# Mutations in an antibody Fv against an AsnC/Lrp ligand-binding domain protein

The target was the transcription regulator AsnC/Lrp ligand binding domain-containing protein from Rhizobium meliloti.

Target sequence: MQAAHLVARFESGKTCDQIAPRVKAIPFVTRIDSLAGEIDLLVSVDADSIDSVEDVRRQVASVPGIATVTTALVLRRHL

Starting Fv, with heavy (H:) and light (L:) chains each numbered sequentially: VH: EVQLVESGGGLVQPGGSLRLSCAASGFTISDKFIHWVRQAPGKGLEWVAATYGDGSYITYADSVKGRFTISADTSKNTAYLQMNSLRAEDTAVYYCARHEDGTGASFHYWGQGTLVTVSS VL: DIQMTQSPSSLSASVGDRVTITCRASQSVGIFLAWYQQKPGKAPKLLIYSASYLYSGVPSRFSGSRSGTDFTLTISSLQPEDFATYYCQQGFGTYTFGQGTKVEIK

Predicted complex (target, then binder):
Amino acid sequence: MQAAHLVARFESGKTCDQIAPRVKAIPFVTRIDSLAGEIDLLVSVDADSIDSVEDVRRQVASVPGIATVTTALVLRRHL
Amino acid sequence: EVQLVESGGGLVQPGGSLRLSCAASGFTISDKFIHWVRQAPGKGLEWVAATYGDGSYITYADSVKGRFTISADTSKNTAYLQMNSLRAEDTAVYYCARHEDGTGASFHYWGQGTLVTVSS
Amino acid sequence: DIQMTQSPSSLSASVGDRVTITCRASQSVGIFLAWYQQKPGKAPKLLIYSASYLYSGVPSRFSGSRSGTDFTLTISSLQPEDFATYYCQQGFGTYTFGQGTKVEIK
């Protein structure tokens, strides 16, 4: 298992309600948080491999209205 | 038990209109994607359209854009497909299907289908 | 548009045979590929999601694999109830289906 967080920002004028439904459908996504500030959406991923994390990132990045997606691989969970 | 039941199919002339319904039970559509998938007689499956149940995200196949409108009414727990400017090539069994969360846009739950025939 | 090309279009097989059906995507769809079984007059049934994951309640004789843009559905030992038409479907961009593969009794 490989855990990751995908850090996404939207294109101007897009909302979490317009974007989150498409992301909910993606395999290995375990949590989706709407955030205030510079980051719009945090997508938590528990995938079977690093390759699958990248596949998830690509699908998130392809959602209309997503401007950027950055992968943060989880090295260790403390809780 | 999750069920989807289509209705509204029938015989219509080219250029006509028809509205299909997909009544859902066993779940609330407001937080699910509902899809329409059609199958012409003796042919394969063709995806048509999808809506998130609250209407916040809608998408169409190129073949139906501008002619078909997908919608949902959460108070009736029902999705709809309004089909306008119908053509002979729109003749098919129309299925509604539920998008399964966490499966990569895969459909486990399907209705029985409703037949639309576009003929003179 | 992502096109999904299935092969073969049809095949004949006997009970107990190993059956392999392939599906090729015109561009990368990652793991976002599903396999369905459909019998005449019935709605399709999901077999495999995310390229290789067996959906709940589907017999273990069904398996899926991926090599790049090539996807394979395998039935390890064909049973009488497995004579049907099989479809792949990509879920990366839109929701394009392959044209289908009919599995018939030899």

All structures and binding effects described here were computed, and none has been checked by experiment.

## CDR-L3 and the target helix around Q59

Trial 1 made L:G93->L in the starting design, at a glycine that only grazed target R22. Predicted binding was about the same, and the starting design remained the running best. The leucine just reached target S62, probably burying too little of its nonpolar surface to matter.

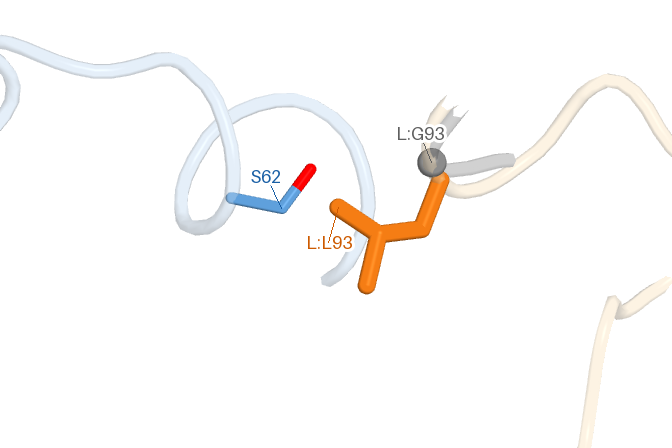
L:G93->L beside target S62, with the old residue in gray, the new one in orange and the target in blue. In every panel, a dashed line is a polar contact in that particular model; only those that persist from model to model count as bonds in the text.

Trial 2 tried L:F92->I. The phenylalanine lay against target R58, Q59 and S62, and its backbone hydrogen-bonded to R22 and Q59. Computed binding went down, and the complex could not be modeled reliably. A shorter, branched side chain may have been unable to cover the helix as the flat ring did.

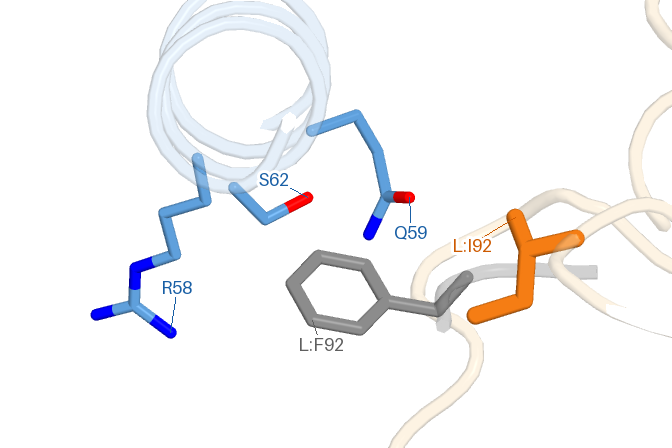
L:F92->I with target R58, Q59 and S62.

## The heavy-chain loops around target K24

Trial 3 combined H:Y52->N/L:Y53->Q. H:Y52 rested on target P21 and hydrogen-bonded to K24, while L:Y53 only brushed target F28 and D48. The pair scored below the running best and gave no dependable pose. Losing the ring against P21 was a plausible cause, although the two mutations were not separated.

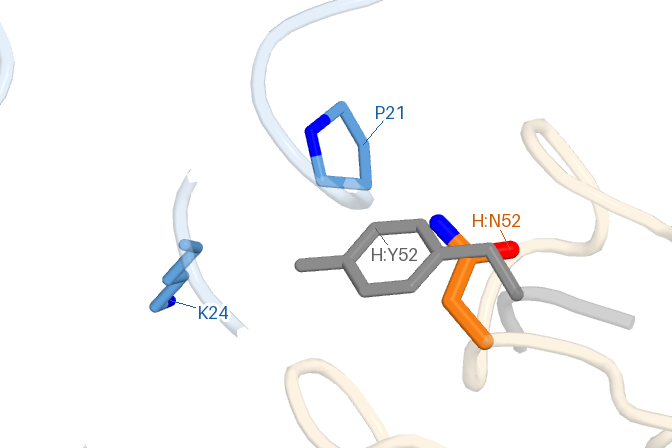
H:Y52->N with target P21 and K24.

Trial 4 made H:Y52->W alone, putting a larger ring in place of the tyrosine that met target P21 and K24. Predicted binding was much weaker. The variant's placement was uncertain, but an indole may have been unable to reproduce the tyrosine's combination of ring packing and hydrogen bonding.

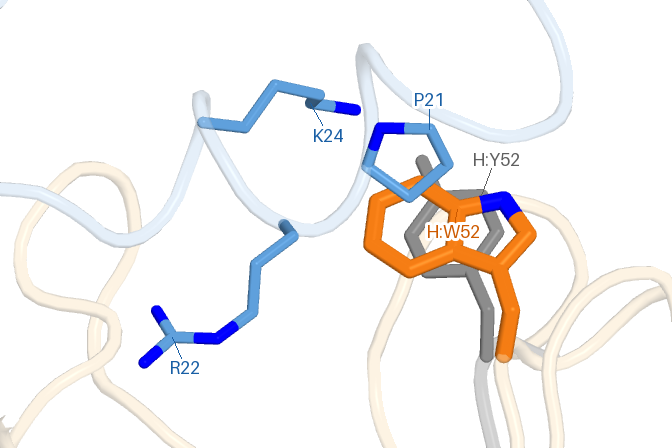
H:Y52->W laid onto the earlier design's pose, with target P21, R22 and K24.

Trial 5 introduced H:G102->E in CDR-H3, where the glycine skimmed target K24, A25, I26 and P27. The mutation was predicted to weaken binding, and no trustworthy pose emerged. Despite the nearby lysine, this stretch is mostly nonpolar and may have been a poor setting for a carboxylate.

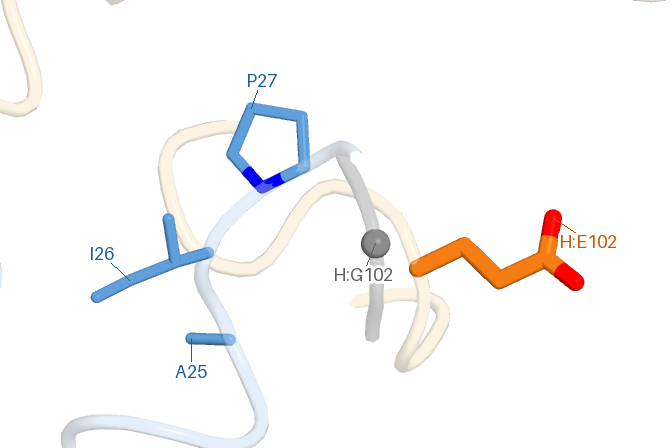
H:G102->E laid onto the earlier design's pose, with target A25, I26 and P27.

## The light-chain loops along target D55 to Q59

Trial 6 made L:G91->S, at a glycine whose backbone hydrogen-bonded to target R22 and Q59. Computed binding went up sharply, and this variant became the running best. The serine showed only the backbone bond to Q59, so its contacts did not explain the gain. Serine allows fewer backbone conformations than glycine and may have steadied CDR-L3.

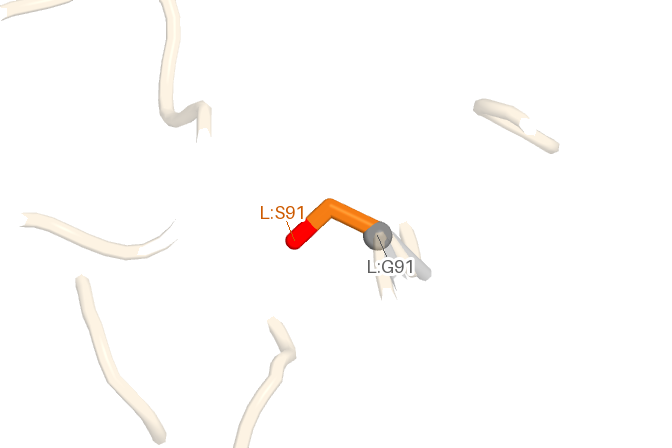
L:G91->S, with no target residue close enough to be drawn.

Trial 7 added H:D31->E/L:G30->S to the design carrying L:S91. H:D31 had marginal contact with target K24, as L:G30 did with target D55 and R58. The variant scored far below the running best and could not be placed with confidence. Serine might have crowded the helix, or the longer acid might have fitted poorly, but neither mutation was tested alone.

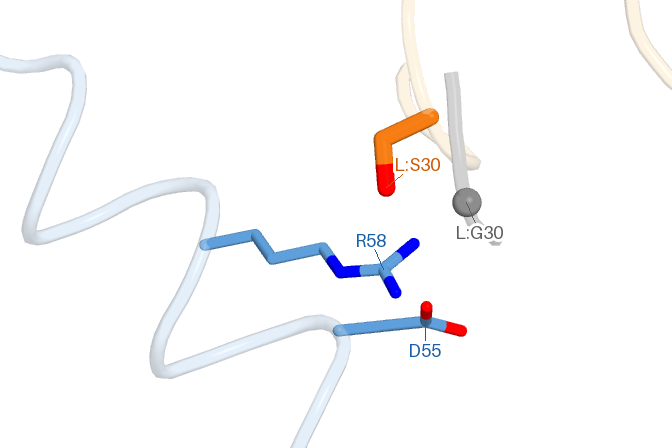
L:G30->S with target D55 and R58.

Trial 8 tried L:I31->P. In the running best, the isoleucine lay against target P27 and F28, and its backbone hydrogen-bonded to D55. Predicted binding was far weaker. The proline packed only against D55, while L:F32 gained contact with target V56. Proline has no backbone NH to donate and less reach than isoleucine, which probably cost both the hydrogen bond and the cover over the nonpolar patch.

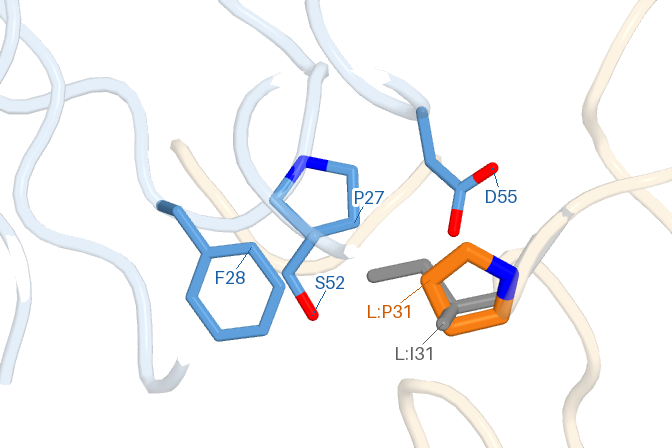
L:I31->P with target P27, F28, S52 and D55.

## The flanks at target P21 and D55

Trial 9 repeated H:Y52->W, now with L:S91 present. The tyrosine still sat on target P21 and hydrogen-bonded to K24. Computed binding went down. This time the tryptophan could be placed, and it leaned on P21 and K24 without the hydrogen bond. The L:I31 bond to target D55 and the L:Y53 packing on target F28 also disappeared, suggesting that the larger ring shifted the whole Fv.

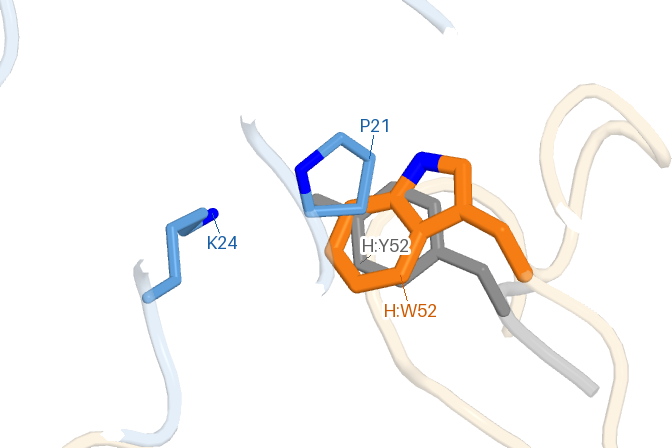
H:Y52->W with target P21 and K24.

Trial 10 made L:S28->R, replacing a serine that hydrogen-bonded to target R58 through both backbone and side chain. The mutation was predicted to weaken binding. The arginine formed a salt bridge with target D55, but lost both bonds to R58 and brought its own positive charge close to that residue. L:I31 also lost its bond to D55, and L:Y53 let go of target F28 and D48. Together, these costs apparently outweighed the salt bridge.

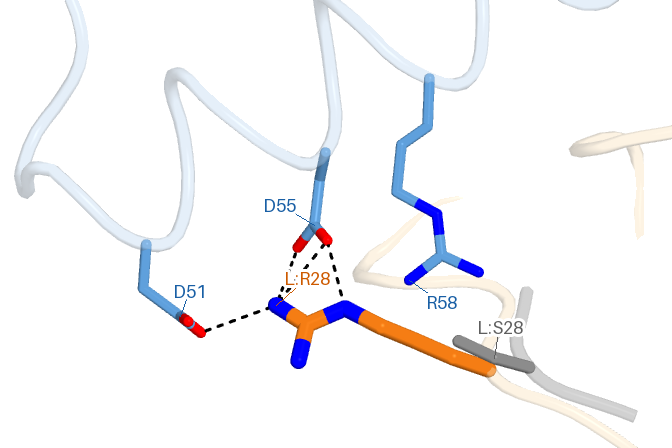
L:S28->R with target D51, D55 and R58.

Trial 11 paired L:F32->Y/L:Y53->G. L:F32 sat among target I26, P27, D55 and Q59, while L:Y53 lay on target F28 and hydrogen-bonded to D48. Predicted binding was much weaker, with no reliable model of the complex. The cause could have been an added hydroxyl in a tight space, the loss of the L:Y53 side chain, or both.

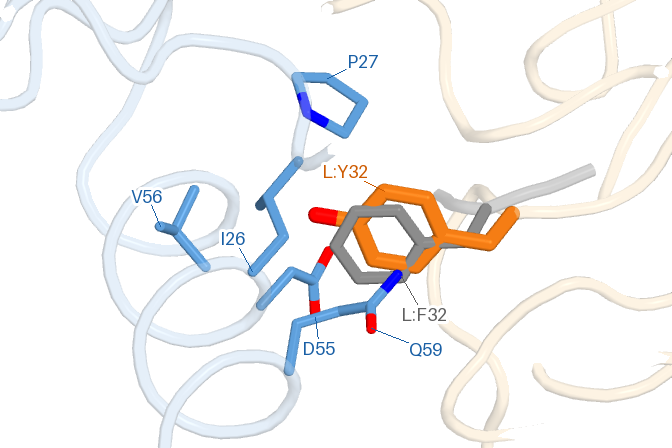
L:F32->Y with target I26, P27, D55, V56 and Q59.

Trial 12 enlarged a CDR-H1 ring with H:F33->W, where the phenylalanine pressed against target P21 and R22. The variant scored far below the running best. The tryptophan kept both contacts and added a hydrogen bond to the P21 backbone, so the contacts did not account for the drop. Its bulk may have strained the surrounding loops.

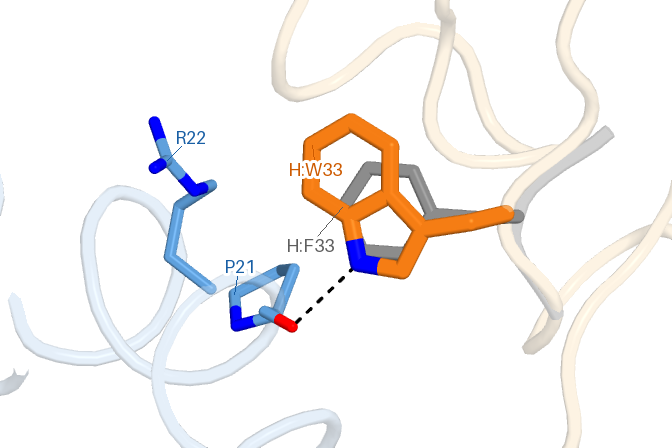
H:F33->W with target P21 and R22.

Trial 13 combined L:S28->R/L:F32->A, replacing the serine bonded to target R58 and the ring lodged among target I26, P27, D55 and Q59. Predicted binding was stronger, and both mutations joined L:S91 in the running best.

L:R28 again formed a salt bridge with D55 and lay near the like charge of R58, but now kept the backbone bond to R58. L:A32 only grazed P27 and Q59, and L:Y95 gained a hydrogen bond to target R22. The L:I31 and L:Y53 contacts lost in trial 10 were lost here too. Since the arginine alone had scored below the same parent, the alanine made the difference in this pairing, perhaps by letting the light chain settle differently against the helix. Its effect without the arginine was not tested.

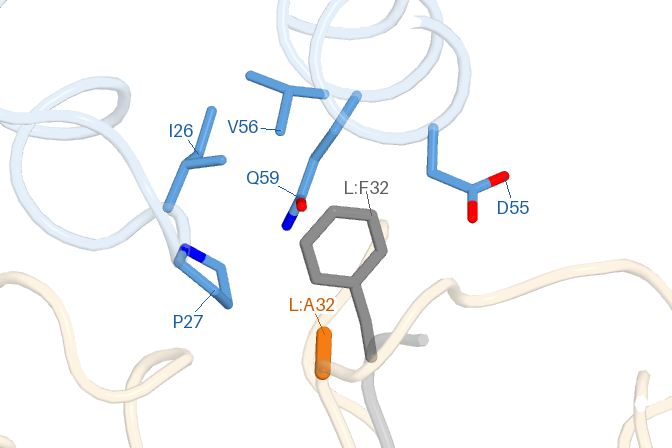
L:F32->A with target I26, P27, D55, V56 and Q59.

## CDR-H3 and CDR-H2 along target D17 to A25

Trial 14 made H:A105->T, at an alanine in faint contact with target A25. Computed binding went down. The threonine only brushed R22 and A25, which offered no clear explanation. A branched, polar side chain may have fitted the loop less comfortably.

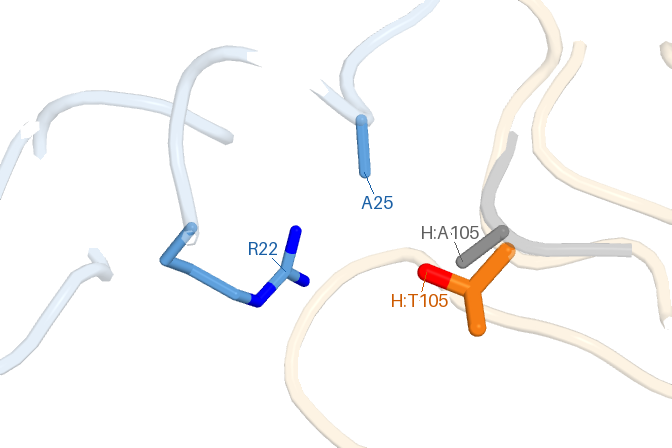
H:A105->T with target R22 and A25.

Trial 15 tried H:H99->F, where the histidine rested against target A25. The mutation was predicted to weaken binding greatly. The phenylalanine still met A25, but other contacts rearranged. H:A105 gained a backbone bond to A25, L:R28 packed against target R58, and L:Y53 returned to target F28. Meanwhile, hydrogen bonds were lost from H:S56 to target D17, from L:R28 to R58 and from L:S91 to target R22. The larger, nonpolar ring may have nudged the Fv away from these polar anchors.

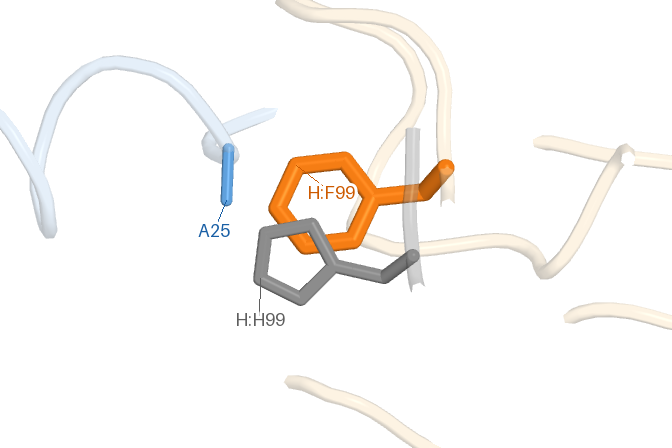
H:H99->F with target A25.

Trial 16 combined H:S56->T/H:G104->I. The serine hydrogen-bonded to the backbone of target D17, and the glycine made a backbone-to-backbone bond with target A25. The pair scored far below the running best and yielded no convincing pose. An isoleucine might not have fitted where the two backbones came so close, although the threonine could also have contributed.

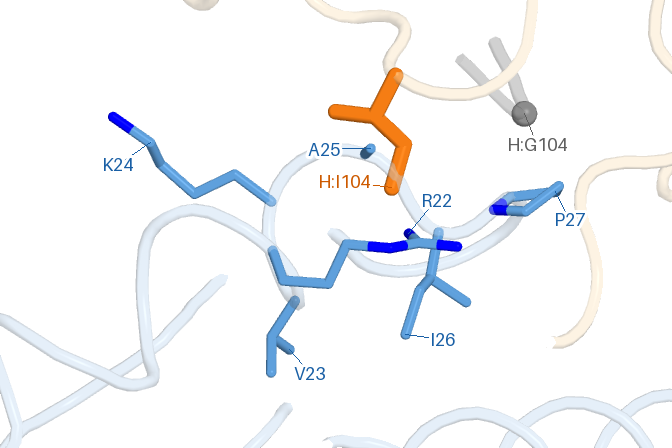
H:G104->I laid onto the earlier design's pose, with target R22 through P27.

Trial 17 made H:Y57->W, at a tyrosine lying against target R22. Predicted binding was weaker. The tryptophan retained R22 and also reached target V63 and P64, so the contacts left the decline unexplained. As at H:F33 and H:Y52, a larger aromatic ring brought no predicted benefit.

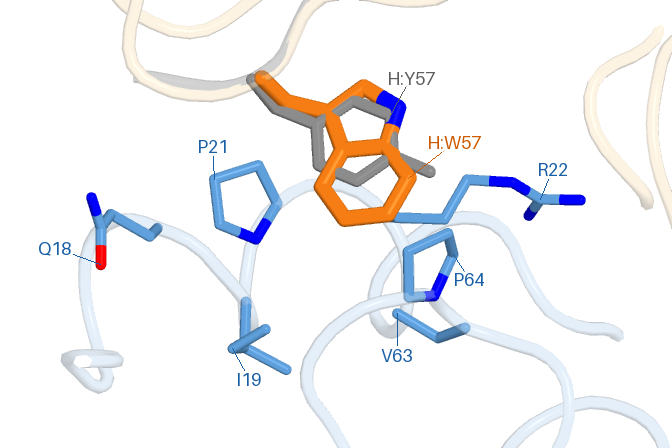
H:Y57->W with nearby target residues, including R22, V63 and P64.

Trial 18 introduced H:G102->I. In the running best, this glycine made a backbone-to-backbone hydrogen bond with target K24. Computed binding went up, and the mutation was kept. The isoleucine had no persistent target contact, and the H:G104 bond to target A25 was also lost. However, H:Y57 gained packing against target P64, as did L:R28 against target D55. The benefit was probably indirect, with a branched, nonpolar residue reshaping CDR-H3 in a way that glutamate, tried in the starting design, may not have done.

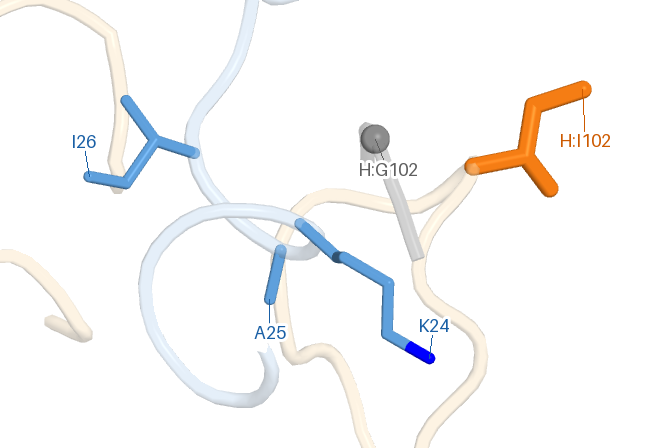
H:G102->I with target K24, A25 and I26.

## The whole interface

The best design overall came from trial 18 and carried H:G102->I/L:S28->R/L:F32->A/L:G91->S. Its predicted binding was far stronger than that of the starting design, and its interface was modeled with confidence.

Final Fv: VH: EVQLVESGGGLVQPGGSLRLSCAASGFTISDKFIHWVRQAPGKGLEWVAATYGDGSYITYADSVKGRFTISADTSKNTAYLQMNSLRAEDTAVYYCARHEDITGASFHYWGQGTLVTVSS VL: DIQMTQSPSSLSASVGDRVTITCRASQRVGIALAWYQQKPGKAPKLLIYSASYLYSGVPSRFSGSRSGTDFTLTISSLQPEDFATYYCQQSFGTYTFGQGTKVEIK

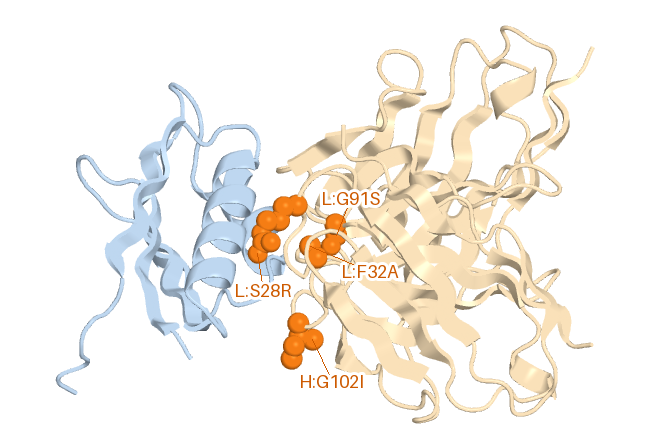
The final complex, with the target in pale blue, the binder in pale orange and the side chains that differ from the start as orange spheres.

On the target helix from D17 to A25, the predictions favored medium-sized aromatic rings: H:F33 on P21 and R22, H:Y52 on P21 with a hydrogen bond to K24, and H:Y57 spanning R22 and nearby P64. Around them, H:S56 bonded to the D17 backbone, H:D101 lay against K24 and A25, and L:Y95 bonded to R22.

On the target helix from D55 to Q59, they favored the ring of L:F92 and the backbone hydrogen bonds of L:S91 and L:F92, which also reached R22. Nonpolar L:I31 covered target P27 and F28. L:R28 supplied a salt bridge to D55, but was favored only alongside the small L:A32. Serine at L:91 and isoleucine at H:102 seemed to help through loop shape rather than side-chain contact.

The predictions argued against tryptophan at H:33, H:52 or H:57, phenylalanine at H:99, glutamate at H:102, threonine at H:105, proline at L:31 and isoleucine at L:92. Replacing L:G30 or H:G104 also looked risky, though each was changed only as part of a pair. Overall, the models favored keeping the central rings and the CDR-L3 backbone bonds in place while adjusting the loops around them.